The starting design was a helical minibinder of 71 residues, set against a type II toxin-antitoxin system PemK/MazF family toxin from Imperialibacter. Its third helix lay across the target's strands and loops, flanked by contacts from the second and fourth helices.

Target sequence: MISVRKGDIVRIDFPFSDGIGTKPRPALVISNEAIHKTGDVSVVQISSKEKSDSLSLPINDADLTKALPLKSYIRIHKIFVVESEMISDVLSSLNPEKYRVVADRITQLIR

Starting design: MRREFLEFARRFPDRYRRFAEFYVHLLDGDLEDLYDVAFVASAEFEDPEIRRDARAFYEFLQEFDRELERR

In silico complex, binder last:
């Protein structure tokens, strides 16, 4: 079982609808230890498909602890919960400054 | 859309056709799952050949997206 922290960019293995096999999805962890103790992780979708709308935040190389080869976007309205067992790898992490920007933008959507 | 996807792949070098054939089962109404495969492969593996192939597949997906928009 992989331990994750908020700001981590992770690989999630989503089962197919027929229950056979999985498909990978990248996501940003936005939950803390209080949530993780329940066996759940709250995440926000990351996509490498070109996004230019106001709900997609671009990720720049300076925002990351480890560079990501493909241009990607945080889809701040695409929030969901997965079981921690579905997370199979940590791909990178956001620097604290970028994470705070993302968290503030998400908070604005629900206030 | 799967048949058009595989036919489009024939316009590219053989390895791209093999990637398209391997992942065509993820094609379900849009390309999002395929973009996710390219992203994860490029980020998870440090092997330069895998990263180059993942980027190439990503570019192929962008070309196919543009082809679909012309219709």
């Amino acid at each position: 079982m992989i331990s994750v922290r908020k700001g981590d960019i992770v690989r999630i293995d989503f089962p197919f609808s027929d229950g056979i096999g999985t498909k990978p999805r990248p996501a940003l962890v936005i939950s803390n230890e209080a949530i993780h103790k329940t066996g759940d992780v709250s995440v926000v979708q990351i996509s490498s498909k070109e996004k230019s709308d106001s709900l997609s935040l671009p990720i720049n190389d300076a925002d990351l602890t480890k560079a990501l080869p493909l241009k990607s976007y945080i889809r701040i309205h695409k929030i969901f919960v997965v079981e921690s067992e579905m997370i199979s790898d940590v791909l990178s992490s956001l620097n604290p400054e970028k994470y705070r920007v993302v968290a503030d933008r998400i908070t604005q959507l629900i206030r | 859309m799967r048949r058009e996807f595989l036919e489009f792949a024939r316009r590219f070098p053989d390895r791209y056709r093999r990637f398209a054939e391997f992942y065509v089962h993820l094609l379900d109404g849009d390309l999002e799952d395929l973009y996710d495969v390219a992203f994860v492969a490029s980020a998870e593996f440090e092997d330069p050949e895998i990263r180059r192939d993942a980027r190439a597949f990503y570019e192929f997906l962008q070309e196919f997206d543009r082809e679909l928009e012309r219709r």

At the center, binder Phe39 nestled among target Pro26, Ile46, Ser48, Leu68, Leu70 and Ser72. Binder Glu32, Asp33 and Glu44 formed salt bridges with target Lys51, Lys23 and Arg11, respectively, while the second helix leaned on target Phe16. All structures here were computed, so every effect on binding is a prediction, not a measurement. Mutations always refer to the binder.

The first trial combined Phe39→Leu, Val40→Trp and Arg55→Glu, and greatly underperformed the starting design in silico. The variant could not be placed reliably. Val40 had fitted against target Arg11, Pro24 and Pro26, where an indole may be too bulky, and glutamate cannot donate the hydrogen bond that Arg55 gave to the backbone of target Pro69.

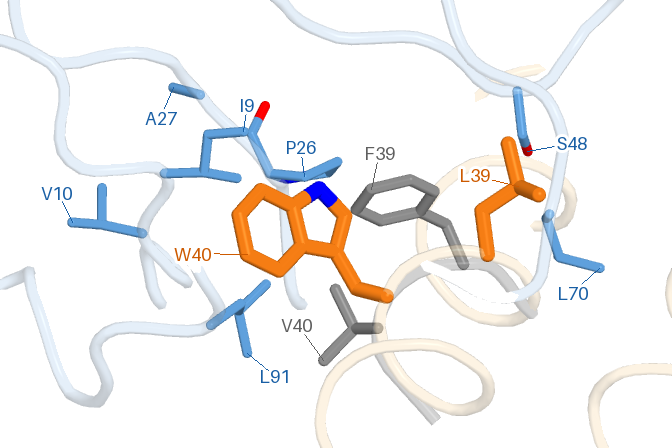
Val40→Trp and Phe39→Leu, laid onto the earlier pose near target Pro26, Leu70 and Leu91, with old side chains gray, new ones orange and target residues blue. Here and below, any dashes link polar atoms that lie close in one sampled model; some don't hold up in repeat predictions, and the text doesn't count them.

Ser42→Ala with Glu44→Ile was predicted to bind more weakly. Ala42 kept contact with target Pro69 but lost Leu70. Ile44 still touched target Arg11, Asp89 and Leu91, but without the salt bridge to Arg11. That ion pair may be worth more than relief from the like charge of Asp89.

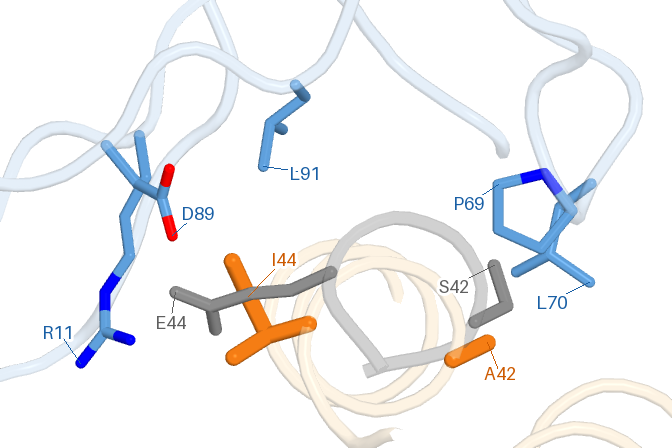
Glu44→Ile and Ser42→Ala beside target Arg11, Pro69, Asp89 and Leu91.

Phe12→Leu and Phe39→Leu together outperformed the starting design in silico. Position 12, in a loop, made no lasting contact with the target in either form. Leu39 kept target Pro26 and Leu70 and added Pro69, giving up the ring's other neighbors. Binder Tyr23 now reached target Phe16 and Lys23, and binder Ala43 met Pro69, although a few other contacts faded. A smaller central side chain may have let the helices settle differently, but its effect was not isolated. This variant became the working design, the basis for further mutation and comparison.

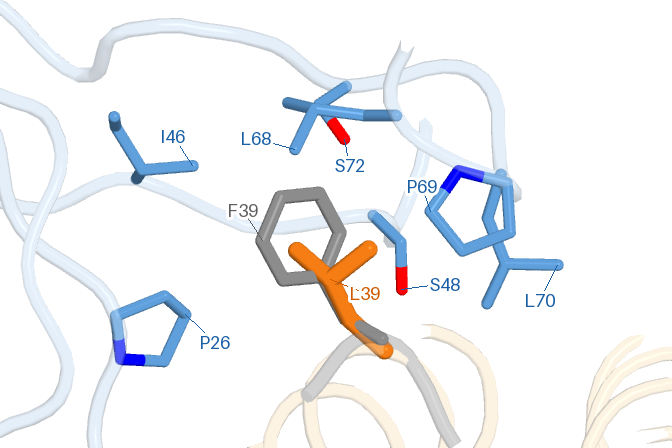
Phe39→Leu among target Pro26, Ile46, Ser48, Pro69 and Leu70.

For Glu44→Ile with Gln62→Arg, the predicted effect was strongly negative. Ile44 touched only target Arg11, again without an ion pair, and Arg62, on the fourth helix, merely grazed target Glu50. Binder Tyr58 also lost its hydrogen bond to the backbone of target Ser48. A new salt bridge from binder Asp36 to target Arg25 apparently could not compensate.

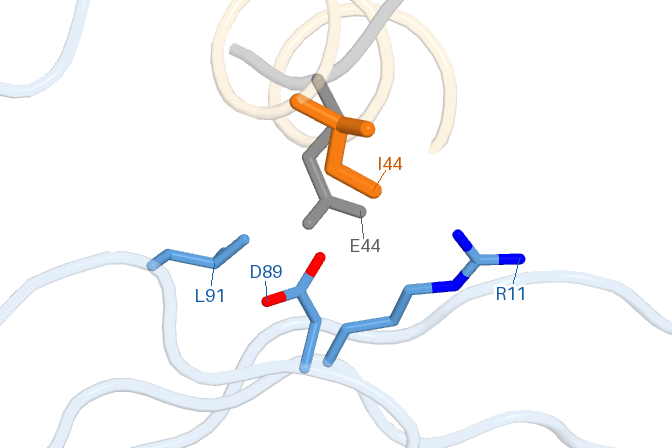
Glu44→Ile facing target Arg11, Asp89 and Leu91.

The next trial, Leu26→His, Ala38→Val and Val40→Glu, was predicted to be highly deleterious. No dependable arrangement of the complex emerged. Leu26 had rested against target Phe16 and Asp18, while Ala38 only brushed target Leu70. Although target Arg11 was near position 40, a carboxylate there might be costly to bury against Pro24.

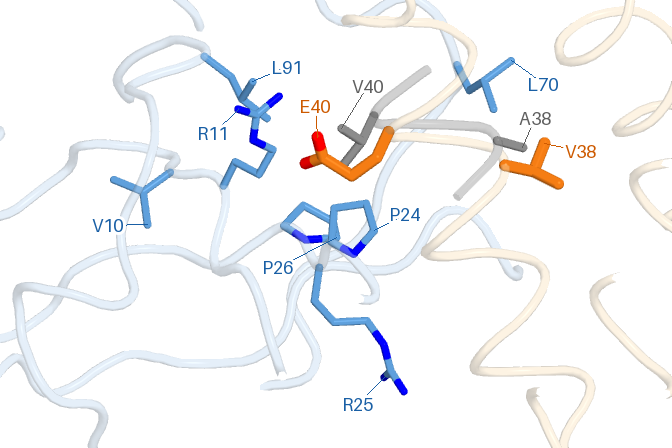
Val40→Glu and Ala38→Val near target Arg11, Pro24, Pro26 and Leu70.

Leu26→Gln, Asp33→Thr and Tyr35→Trp were expected to hurt considerably, and left the binder's position uncertain. Neutral threonine could not replace the salt bridges from Asp33 to target Lys23 and Arg25. Tyr35 had lain along target Lys49, with a backbone hydrogen bond to Ser48, and a larger ring may have disturbed that close approach.

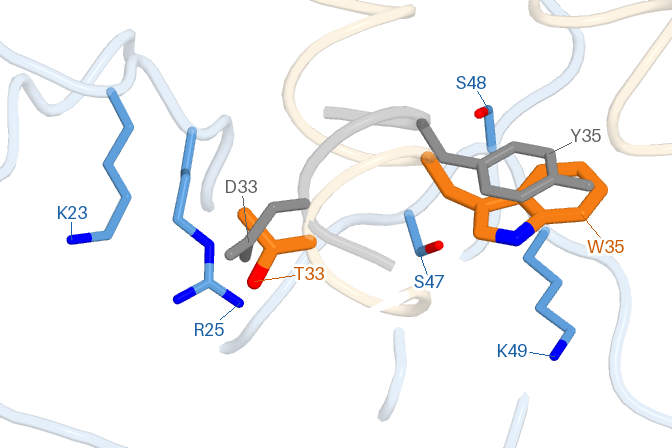
Tyr35→Trp and Asp33→Thr near target Lys23, Arg25, Ser48 and Lys49.

Paired with Asp36→Gln, Tyr35→Trp was predicted to bind far more weakly than the working design. This complex also had no trustworthy geometry. Asp36 had sat against target Pro26, and glutamine added length while removing negative charge near Arg25. The recurrence of Trp35 cast suspicion on it without establishing it as the cause.

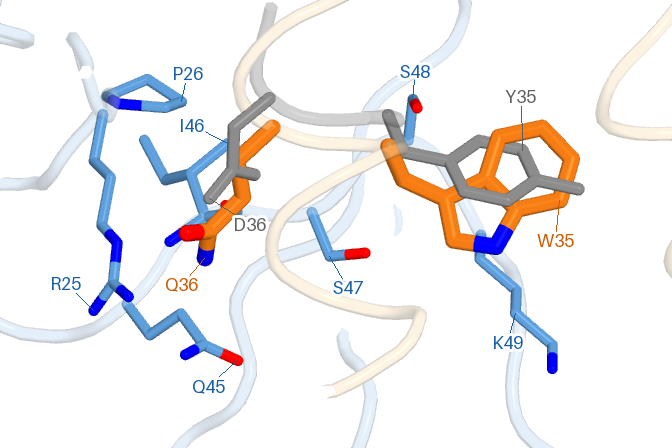
Asp36→Gln and Tyr35→Trp near target Arg25, Pro26, Ser48 and Lys49.

Asp28→Trp with Glu44→Leu underperformed by a wide margin in silico. The model gave no clear placement. Asp28, in the loop before the third helix, had made only glancing contact with target Ser17. Leucine might suit target Leu91, but like isoleucine it offered no charge to Arg11, so the variant lacked acids at both ends of the helix.

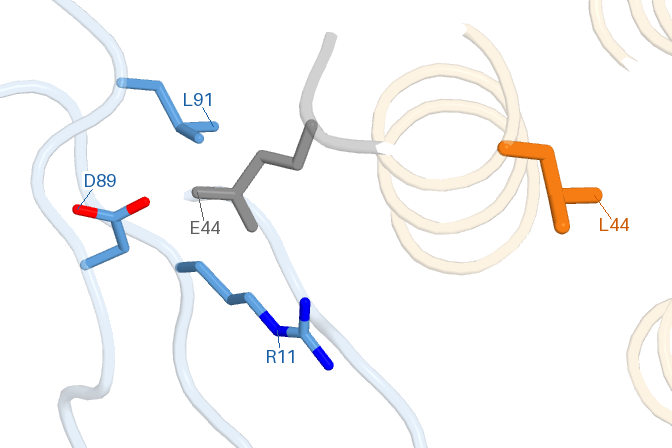
Glu44→Leu, laid onto the earlier pose, beside target Arg11, Asp89 and Leu91.

The combination of Ala38→Val, Leu39→Trp and Tyr58→Arg was predicted to be very deleterious. Val38 remained marginal, and Arg58 preserved tyrosine's contacts with target Ser48 and Leu70. Trp39 kept leucine's neighbors, added target Ile46, Ser48, Leu68 and Leu91, and hydrogen-bonded to Ser72. However, binder Phe22 and Tyr23 let go of target Phe16. Filling the central site more fully may have displaced the second helix.

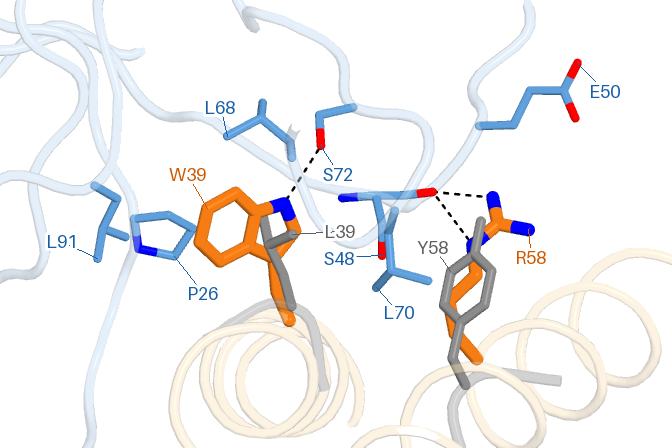
Leu39→Trp and Tyr58→Arg among target Pro26, Ser48, Leu70 and Ser72.

Ala38→Ser and Tyr58→Phe had a large negative predicted effect, and the docking became doubtful. Serine put a polar group at the fringe of target Leu70. Phenylalanine kept the ring that had lain against target Ser48 and Leu70 but lacked the hydroxyl that bonded to the Ser48 backbone, a plausible source of the loss.

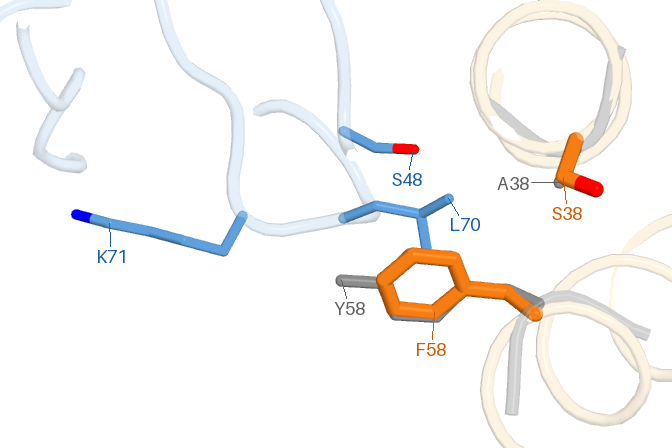
Tyr58→Phe and Ala38→Ser near target Ser48, Leu70 and Lys71.

With Leu26→Tyr and Ala43→Thr, binding was predicted to be much weaker. Tyr26 retained target Phe16 but not Asp18, and Thr43 touched target Pro69 as alanine had. Elsewhere, binder Tyr23 lost target Phe16 and Lys23, and binder Leu39 lost Pro69, though Asp36 and Ser42 gained contacts. The larger side chains may each have pushed a neighbor off a shared partner.

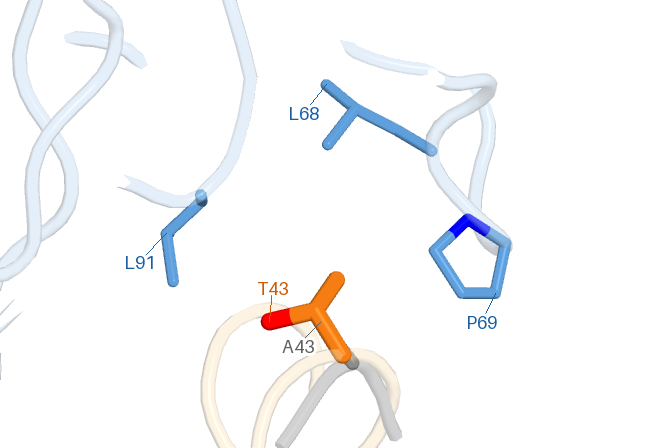
Ala43→Thr next to target Leu68, Pro69 and Leu91.

A trial of Glu32→Tyr, Tyr35→Phe and Val40→Ile underperformed severely in silico. Its binding mode was unresolved. Glu32 had hydrogen-bonded to target Ser47 and paired with Lys49, an ionic role that tyrosine cannot fill. The other mutations, removing a hydroxyl beside target Lys49 and adding a carbon beside Pro24, were milder but could not be judged separately.

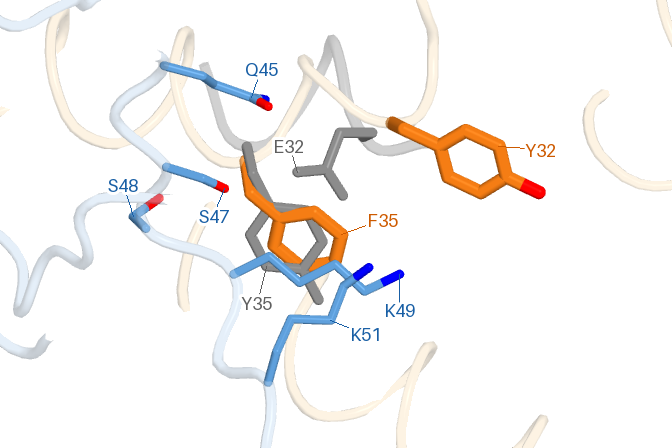
Glu32→Tyr and Tyr35→Phe, laid onto the earlier pose, near target Ser47, Lys49 and Lys51.

Phe22→Leu, Asp28→Trp and Glu44→Arg were expected to hurt greatly. No credible complex was obtained. The ring of Phe22 had met target Phe16 from the second helix, and leucine offered less surface. Arg44 could in principle pair with target Asp89, but it would also set a positive charge against Arg11, glutamate's former partner.

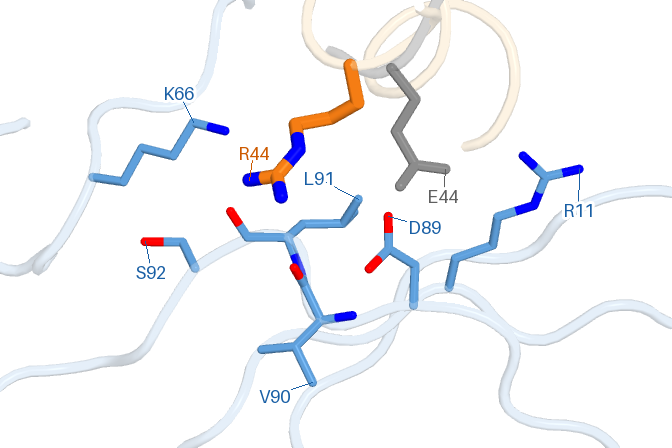
Glu44→Arg, laid onto the earlier pose, near target Arg11, Asp89 and Leu91.

The predicted effect of Tyr35→Gln, Asp36→Val and Leu39→Met was sharply negative. With the placement unreliable, only the former contacts offered clues. The third helix lost its ring against target Lys49 and an acid beside Pro26, and exchanged the branched leucine at its center for a more flexible chain.

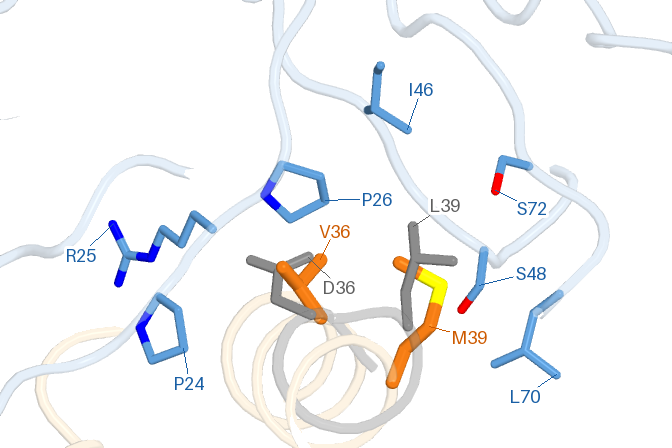
Leu39→Met and Asp36→Val near target Arg25, Pro26, Ser48 and Leu70.

Tyr23→Phe with Leu39→Glu was predicted to bind much more weakly. Without its hydroxyl, residue 23 no longer held target Phe16 or Lys23. Glu39 stayed against target Pro26 and hydrogen-bonded to Ser72 and the Ser48 backbone, but abandoned Pro69 and Leu70. Those bonds may not have repaid the cost of placing a charge in largely nonpolar surroundings.

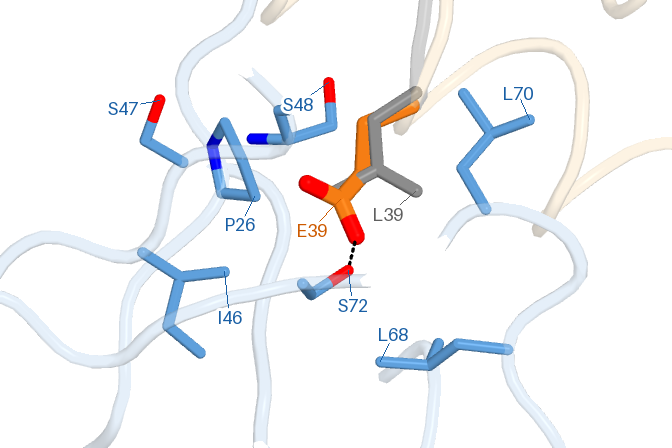
Leu39→Glu among target Pro26, Ser48, Leu70 and Ser72.

Tyr35→His and Glu44→Arg together fell well short of the working design in silico, with no firm orientation on the target. Histidine offered a smaller, more polar ring to target Lys49, and arginine again reversed the charge facing target Arg11. Either could have loosened the third helix.

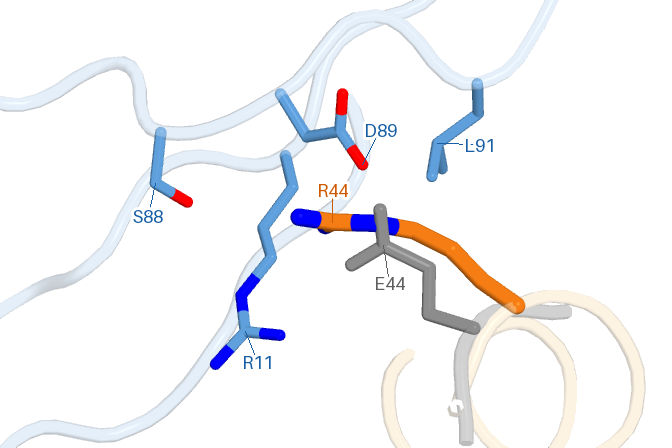
Glu44→Arg, laid onto the earlier pose, beside target Arg11, Ser88, Asp89 and Leu91.

Val40→Phe with Ala43→Ser was predicted to be strongly deleterious. The binder's location was again in doubt. A phenyl ring may have been too large for valine's place against target Arg11 and Pro24, while serine brought a hydroxyl to the nonpolar ring of target Pro69.

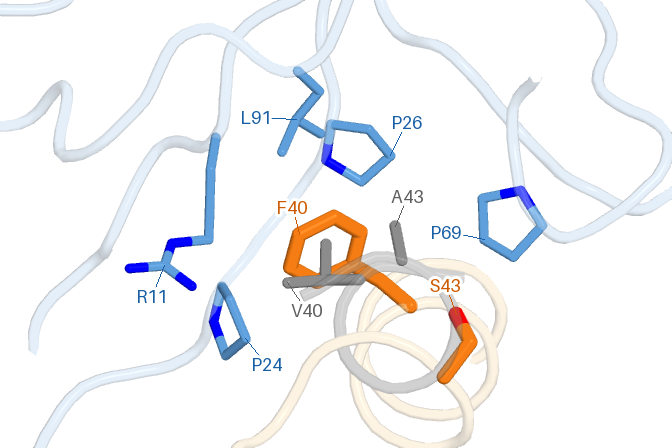
Val40→Phe and Ala43→Ser near target Arg11, Pro24, Pro26 and Pro69.

Leu26→Ala, Leu27→Gly and Ser42→Ala were predicted to be beneficial. Ala26 kept target Phe16 while releasing Asp18, Ala42 stayed against target Pro69, and loop position 27 remained out of steady reach of the target. The notable change was at binder Asp28, which now touched target Phe16, hydrogen-bonded to the Ser17 backbone and formed a salt bridge with Lys23. Less bulk and a flexible glycine may have let the loop draw closer, though no single mutation could be credited. All three were carried into the new working design.

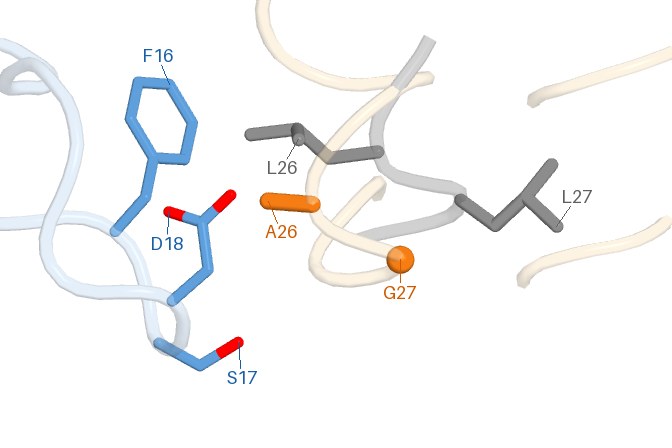
Leu26→Ala and Leu27→Gly beside target Phe16, Ser17 and Asp18.

Ala42→Met with Tyr58→Glu was expected to hurt substantially, and no convincing placement was found. Methionine may have crowded target Pro69, which alanine had met at close range. Glutamate removed the ring against target Leu70 and, when charged, could not donate a hydrogen bond to the Ser48 backbone.

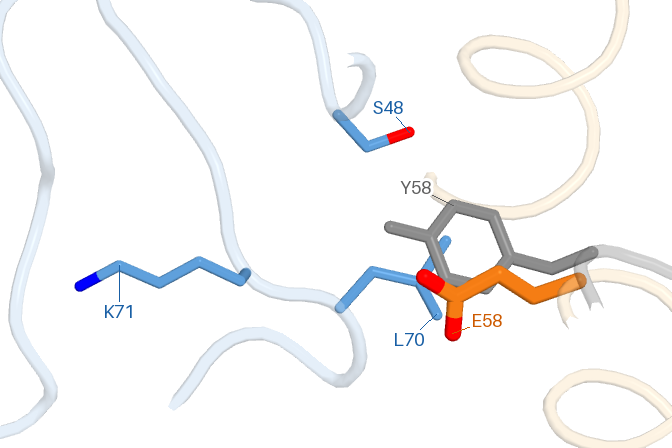
Tyr58→Glu near target Ser48, Leu70 and Lys71.

The best design overall therefore carried Phe12→Leu, Leu26→Ala, Leu27→Gly, Phe39→Leu and Ser42→Ala. It greatly outperformed the starting design in silico, and its interface was modeled with confidence.

Final design: MRREFLEFARRLPDRYRRFAEFYVHAGDGDLEDLYDVALVAAAEFEDPEIRRDARAFYEFLQEFDRELERR

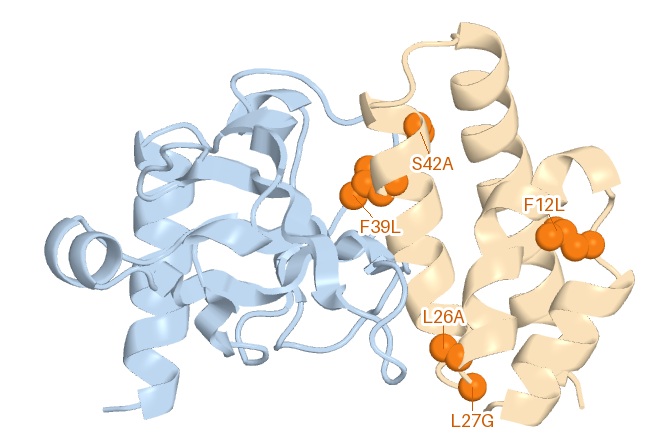
The whole final complex, with the target pale blue, the binder pale orange and side chains that differ from the start shown as orange spheres.

Because mutations always came in groups, the preferences at individual positions remain inferences. At the center, the predictions favor compact nonpolar side chains on the third helix: Leu39 against target Pro26, Pro69 and Leu70, Val37 and Val40 against Pro24, and small residues at 42 and 43 against Pro69. On the second helix, they favor the rings of Phe22 and Tyr23 around target Phe16, with a small Ala26 and a flexible Gly27 leading into the loop.

Around this core, the favored binder answers the target's basic residues with acids: Asp28 for target Lys23, Glu32 for Lys49 and Lys51, Asp33 and Asp36 for Arg25, Glu44 for Arg11, and Asp65 for Lys49. It also keeps Tyr35 along target Lys49 and Ser48, with Arg55 and Tyr58 donating hydrogen bonds to the backbones of target Pro69 and Ser48.

The predictions argue against added bulk at binder positions 26, 39, 40, 42 and 43, acids at 39 and 40, replacing the tyrosines at 23, 35 and 58, and giving up Glu44 despite the nearby target Asp89. They favor a close fit across the whole site over extra contacts made by any one large side chain.